Designing an antibody Fv against a bacterial nucleotidyltransferase domain protein

The target is a bacterial polymerase beta nucleotidyltransferase domain-containing protein.

Target sequence (residues cited without a prefix): MSIEDDLTQTVLAAYPDTQAIYLFGSWGTEDEWPTSDLDMAVLLPPKQAKDVNFWAWMDLAMRLEAIIHKKVDLLNVRQVSTVFQKEVIMADRRIYTGNEYAADEFEMLTLSFYQKLNQERAEILADGLQSGRFYL

Starting Fv (heavy chain H: and light chain L:, each numbered sequentially): VH: EVQLVQSGAEVKKPGASVKVSCKASGYNLNYFIAHWVRQAPGQGLEWIGGIRPSYGVTVYRRKFQGRVTMTADTSTSTVYMELSSLRSEDTAVYYCARQLKYNTPPVWGQGTLVTVSS VL: DVQVTQSPSSLSASVGDRVTITCRSSQSVVFSNGRNYFSWYLHKPGKAPQLLIYEAPIRASGVPDRFSGSGSGTDFTLTISSLQPEDFATYYCMQSGEEYDTFGQGTKVEIK

Co-folded model of the target and the binder:
């Protein structure tokens, strides 16, 4: 059983309805350092994501650390910022799919929201340049 | 089986501080979440707070915020609870407990009696 | 903070009796995953507390079948179906639905 399979089974033991699991950051890549954290994201159903128990989440992270022997930065990915969600998706490292439709939908909507956010920032900047209202 | 062994009984004067230790023989504190609970004479159990050493996460009940500090020394597999500005009502047996499943601590230390008297 | 009200504060019973202890949490502790973060402990003088029940109805390892937990959301019950001499103790419920855990006030069970 691979290390990724062990990590997956540990997440599923705590959250059987997990829709997807992602790796991101440098672990398992060419950029990995010996002290690198494992960056891991869990996609839960929307309702479950909203009321995750504090100490149970800490216990899950701790159990994952026991498998990998590194610090684990564990994200409840529906509840983090769009910028973080985009970083998770752009790493292109979905190691588990429990619900393909839900995972694909999450990824499509996240990228769409991120692109819309960038368009709005570009419009605000362009309007400021055109109007000459850059004061500070 | 893995044990939590706490430091011995302490007698303190009001206004002093006490630091109770909890050695987690057979545990790596990087994979360990601890809770502290006390029982004053004739009273029930009272949760004080918790610590996740690997990330330095601490949570203290509001009643103790500002008076309690929880720390860990991973090299000695020991967690600590320090309670300052002691009062007579802080006289209690203090327990450390390891969280093994979800948020439920099934493994407890033997307790440490702290007596605060003039 | 979440408050937990436990009753009764004490009771006396004979060996073989059915004993029921109740707790009420001021906030729901059932989560969307169906779990209730609610537990029961046994505590004897001079000993550390012992976990009996977690997640509302699940017996901890080694706990006899006479101990059962029930309830969901805010209202929880510990039942001892046939009290034994070794069950003399104080019983506590605990909510863990937030980062601050809260014990009930305790129920002292005295054997007649």

All structures and outcomes here are computed predictions, not measurements, and may not reflect real binding.

The first mutant combines H:G50F, H:S54D and L:E98Q. H:S54 hydrogen-bonds to E65, while H:G50 grazes W55 and L:E98 grazes N53 and W55. Should the binder carry these edits, its predicted affinity falls sharply. No reliable pose emerges, so contacts cannot explain the loss. Plausibly the aspartate repels E65, or the phenylalanine crowds W55.

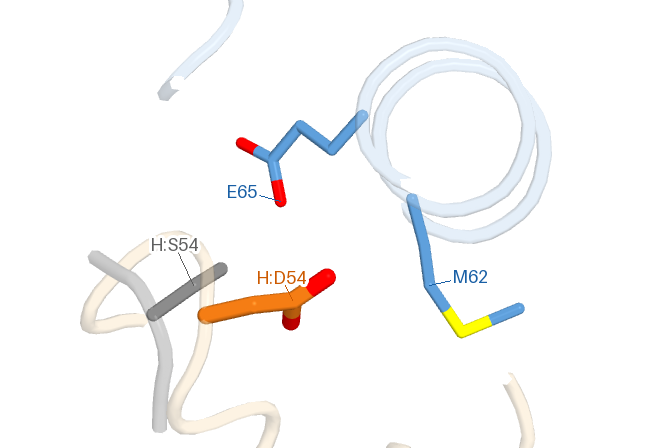
H:S54D is laid onto the starting pose near M62 and E65, with the old side chain gray, the new one orange and target residues blue. Each close-up shows one of several predicted models, with close polar atoms joined by dashes; a bond that most other predictions lack is treated as absent in the text.

Next come H:K101G, L:P57S and L:Y100T. The lysine, in CDR-H3, brushes D59 and R63, and neither light-chain residue steadily touches the target. The takeaway is that predicted binding improves greatly, and this mutant becomes the running best. The glycine lies lightly against D59, M62 and R63. H:Y31 trades its A66 contact and H69 hydrogen bond for packing along H69, K70 and K71. Removing a long, positive side chain near R63 may help the loop settle on the helix, but the light-chain edits could also contribute indirectly.

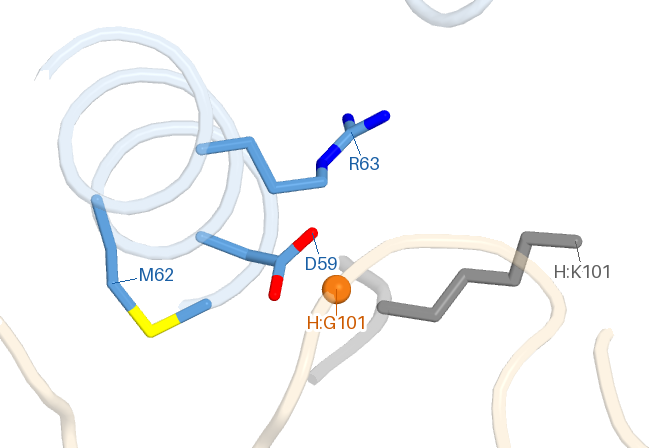
H:K101G is shown beside D59, M62 and R63, with the old binder laid onto the new pose.

On that background come H:I33F, H:Y55M and L:S32N. H:I33 rests on W55, M58, D59 and M62. H:Y55 lies along K71 to D73, hydrogen-bonding to D37 and the D73 backbone, and L:S32 touches K47 and Q48 and bonds to D51. The predicted outcome is a large loss of affinity. The asparagine keeps the serine's contacts, but the phenylalanine holds only W55 and M58, and the methionine scarcely reaches the strand. The heavy-chain edits therefore look the likelier cause.

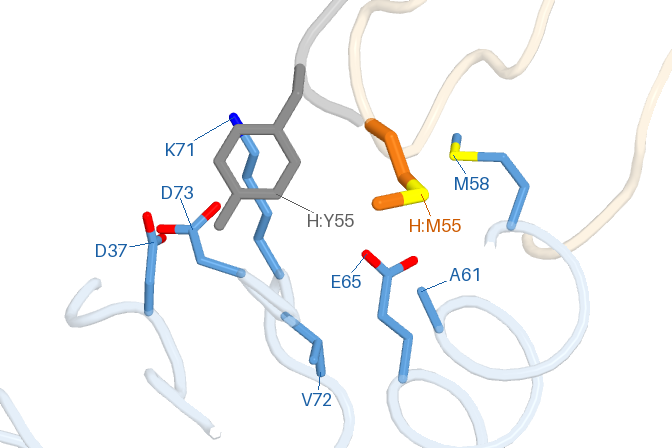
H:Y55M is shown with D37, E65, K71, V72 and D73.

Another mutant carries H:S54G, H:Y102E and L:F31D. H:S54 bonds to E65 and touches K71, H:Y102 skims A13, D59 and R63, and L:F31 covers D51, V52 and N53. With these edits, affinity is expected to drop steeply. The glycine bonds to K71 through its backbone but loses E65, the glutamate only grazes A56, and the aspartate only grazes D51. Replacing aromatic rings with carboxylates near D51 and D59 probably sacrifices packing and adds repulsion.

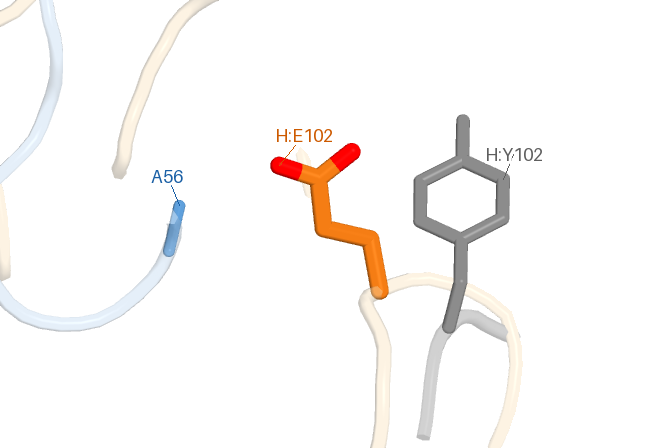
H:Y102E is shown near A56, with the old binder laid onto the new pose.

H:R52L, H:Y55V and L:S32R are tried together. H:R52 leans on M58, forms a salt bridge with E65 and bonds to the V72 backbone, while H:Y55 holds the strand and L:S32 holds D51. The upshot is that modelled binding deteriorates badly. The complex cannot be placed with confidence, which leaves the cause open. Valine may be too short for the strand, and an arginine may sit poorly beside K47.

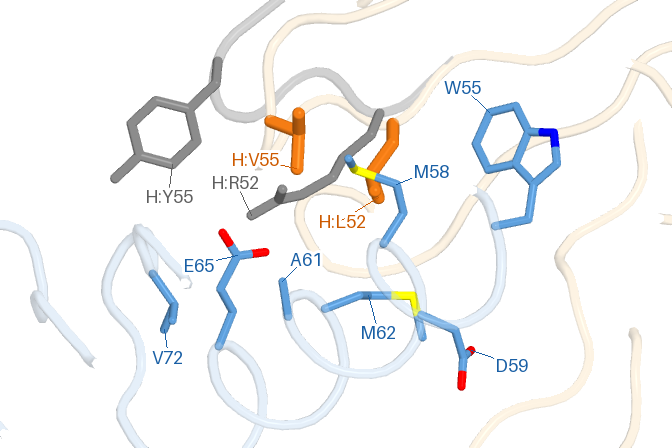
H:Y55V and H:R52L are laid onto the earlier pose near M58, A61, M62, E65 and V72.

The next set is H:R52S, H:G101S and L:N33Q. The arginine engages M58, E65 and V72, the glycine skims the helix, and L:N33 touches Q48. The prediction is a large loss of affinity. H:S52 keeps only M58, although H:S101 gains a bond to D59 and L:Q33 adds Y15. H:Y31 slips from H69, K70 and K71 toward A66, suggesting that the local gains come with a less favorable seating of the heavy chain.

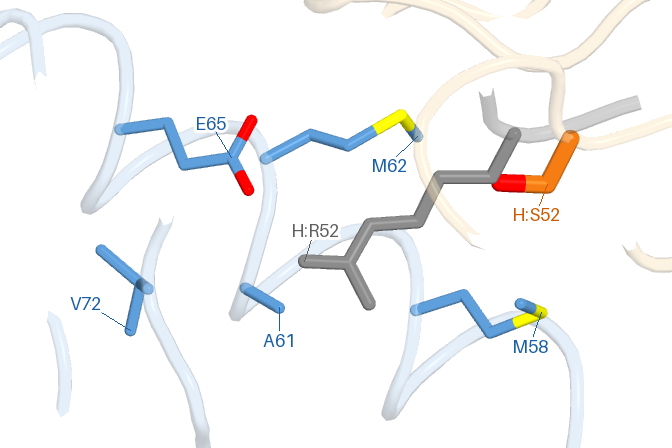
H:R52S is shown with M58, A61, M62, E65 and V72.

Then come H:Y31I, H:Y55E and L:S32T. H:Y31 spreads over E65, H69, K70 and K71, H:Y55 continues along to D73, and L:S32 sits against K47, Q48 and D51. Should the binder take these edits, its computed affinity falls. Threonine preserves the serine's contacts, but isoleucine retains only E65, and glutamate leaves the strand and merely brushes M58. The broad tyrosine rings seem hard to replace, and a negative charge is probably unwelcome near D37 and D73.

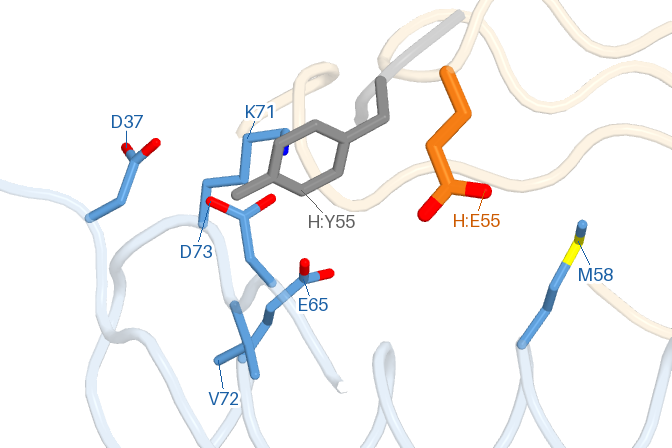
H:Y55E is shown with D37, M58, K71, V72 and D73.

The following mutant has H:G101Y, L:E99L and L:D101W. H:G101 lies lightly on the helix, L:E99 contacts F54 and bonds to W55 through its own backbone, and L:D101 just reaches W55. The takeaway here is that predicted binding weakens. Leucine keeps the glutamate's contacts and tryptophan packs against W55, whereas the tyrosine only grazes R63 and H:Y31 again shifts toward A66. Bulk at H:101 is a reasonable suspect, though it is not tested alone.

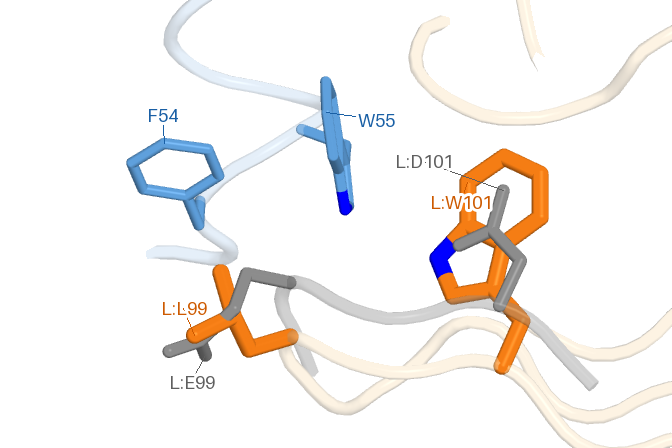
L:E99L and L:D101W are shown against F54 and W55.

H:Q99M, L:N33I and L:E99F follow. H:Q99 hydrogen-bonds to D59, L:N33 touches Q48, and L:E99 meets F54 and W55. The computed outcome is a large loss of affinity. Both light-chain replacements keep their contacts, with isoleucine adding Y15, but the methionine has no stable hold on the target. Methionine cannot donate glutamine's hydrogen bond to D59, which may account for part of the loss.

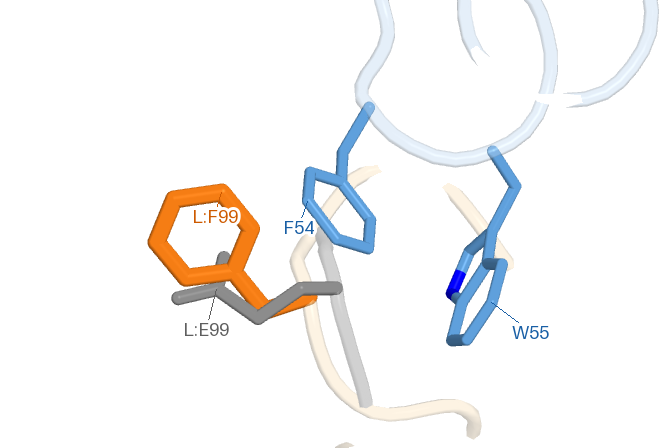
L:E99F is shown against F54 and W55.

Another combination is H:R52N, H:Y102I and L:F31Y. H:R52 spans M58, E65 and V72, H:Y102 skims A13, D59 and R63, and L:F31 covers D51 to N53. With these changes, affinity is predicted to fall a long way. Asparagine keeps only M58, isoleucine settles on W55 and D59, and tyrosine adds a bond to N53. Elsewhere H:Y31 loses H69, H:I33 loses D59 and H:Y55 loses V72. These mixed changes point to no clear cause.

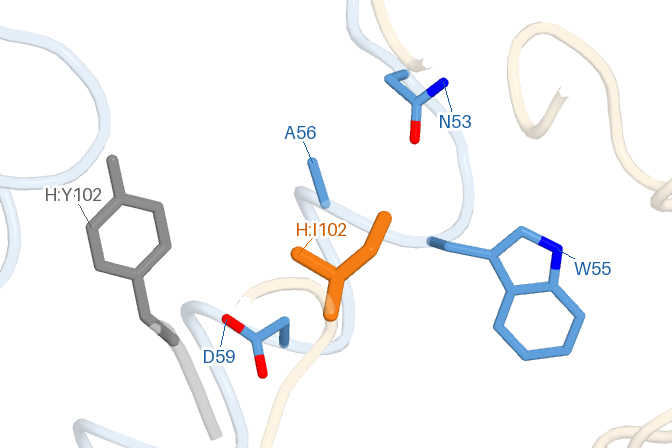
H:Y102I is shown with N53, W55, A56 and D59, with the old binder laid onto the new pose.

H:R52N is also tried with L:S32G and L:D101I. The arginine again starts on M58, E65 and V72, L:S32 on K47, Q48 and D51, and L:D101 at the edge of W55. The upshot is that predicted binding improves, and these edits join the running best. Isoleucine packs against W55, glycine keeps the backbone bond to D51, and asparagine keeps M58. H:N28 now reaches H69, and H:L29 reaches E65 and A66. A hydrophobic neighbor likely suits the W55 ring better than a carboxylate, although tryptophan there did not rescue its own mutant. The E65 salt bridge appears dispensable in this setting, and the opposite results with H:R52N show how much the accompanying edits matter.

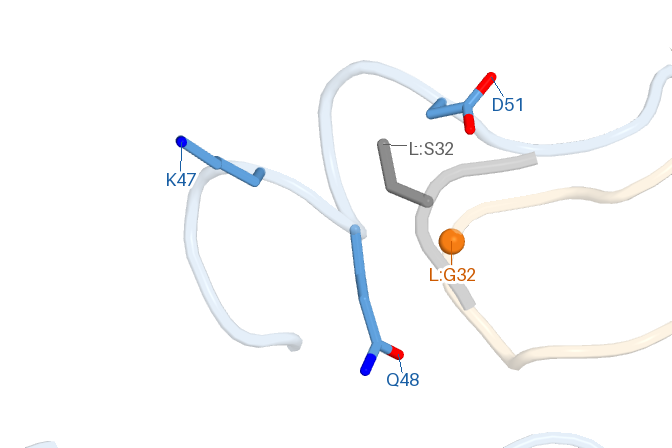
L:S32G is shown with K47, Q48 and D51.

The updated running best receives H:Q99Y, L:N33H and L:G97Y. H:Q99 bonds to D59 and the W55 backbone, L:N33 bonds to the A14 backbone and touches Y15, and L:G97 grazes N53. The predicted outcome is a large drop in affinity. L:Y97 gains a backbone bond to N53, but H:Y99 merely rests on D59 and the histidine only brushes D17 and Q48. The recent H:N28 and H:L29 gains also vanish. Larger rings probably fit poorly where the amides made specific hydrogen bonds.

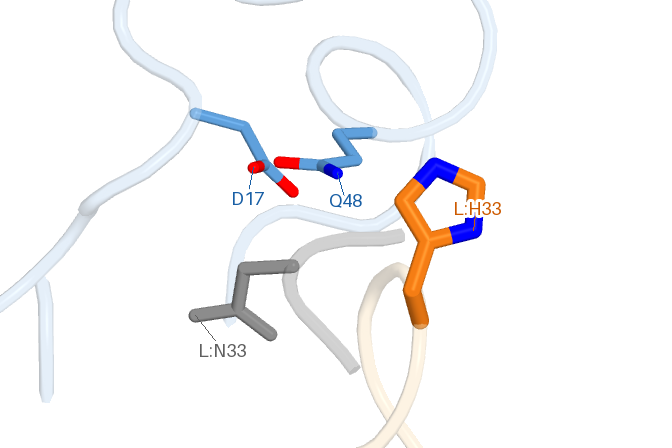
L:N33H is shown near D17 and Q48, with the old binder laid onto the new pose.

Next are H:S54H, H:V59W and H:L100E. H:S54 bonds to E65 and K71, H:V59 touches F54 and W55, and H:L100 lies on M62 and R63. Should the binder carry this set, its expected affinity declines. Tryptophan adds M58, but histidine hardly reaches E65, and glutamate gives up the leucine's packing and only grazes D59. The lost hydrogen bonds and an acid near D59 may outweigh the added hydrophobic contact.

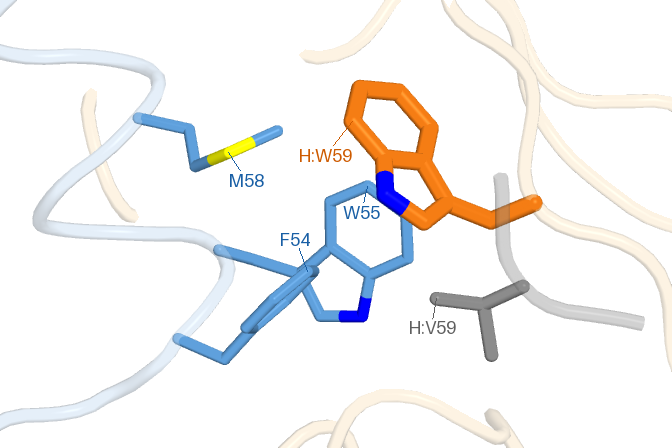
H:V59W is shown against F54, W55 and M58.

H:L29F, L:F31N and L:Y37V alter the first CDR of each chain. H:L29 touches E65, A66 and H69, L:F31 covers D51 to N53, and L:Y37 meets N53 and A56. The takeaway is that modelled binding deteriorates severely. There is no trustworthy pose to interpret, but stripping the aromatic rings from around N53 plausibly undermines the light chain's grip.

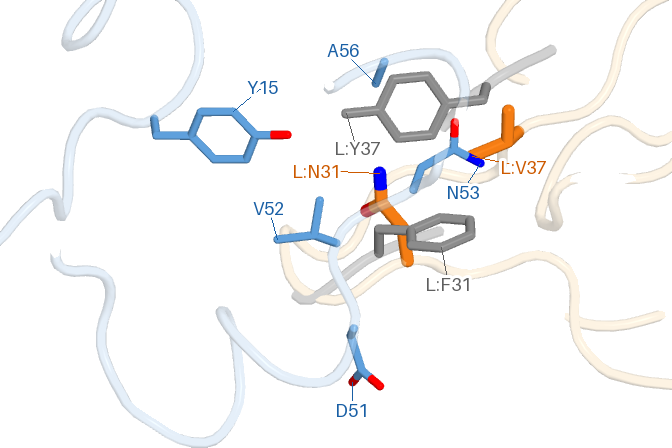
L:F31N and L:Y37V are shown with Y15, D51, V52, N53 and A56.

The best design overall carries H:R52N, H:K101G, L:S32G, L:P57S, L:Y100T and L:D101I, and is predicted to bind far better than the start.

Its sequence is: VH: EVQLVQSGAEVKKPGASVKVSCKASGYNLNYFIAHWVRQAPGQGLEWIGGINPSYGVTVYRRKFQGRVTMTADTSTSTVYMELSSLRSEDTAVYYCARQLGYNTPPVWGQGTLVTVSS VL: DVQVTQSPSSLSASVGDRVTITCRSSQSVVFGNGRNYFSWYLHKPGKAPQLLIYEASIRASGVPDRFSGSGSGTDFTLTISSLQPEDFATYYCMQSGEETITFGQGTKVEIK

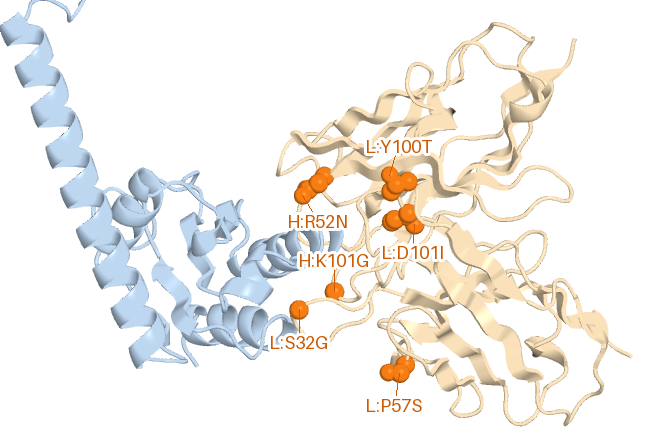
The whole final complex is shown with the target pale blue, the binder pale orange and the side chains that differ from the start as orange spheres.

The predictions favor a binder that covers the target's helical patch of F54, W55, M58 and M62 with moderately sized aliphatic side chains, here H:I33, H:V57, H:V59, H:L100 and L:I101. Around that patch they favor aromatic rings, with H:Y31 by E65 and K71, H:Y55 against the strand at V72, and L:F31 and L:Y37 around N53. The target's acids are best met by neutral hydrogen-bond donors, H:Q99 for D59 and H:S54 for E65, and by the glycine backbones at H:101 and L:32, which bond to D59 and D51 respectively. The predictions disfavor new carboxylates near those acids, loss of the flanking rings, and bulky replacements at H:99 or H:101. Because every mutant changes several residues, each of these preferences remains an inference.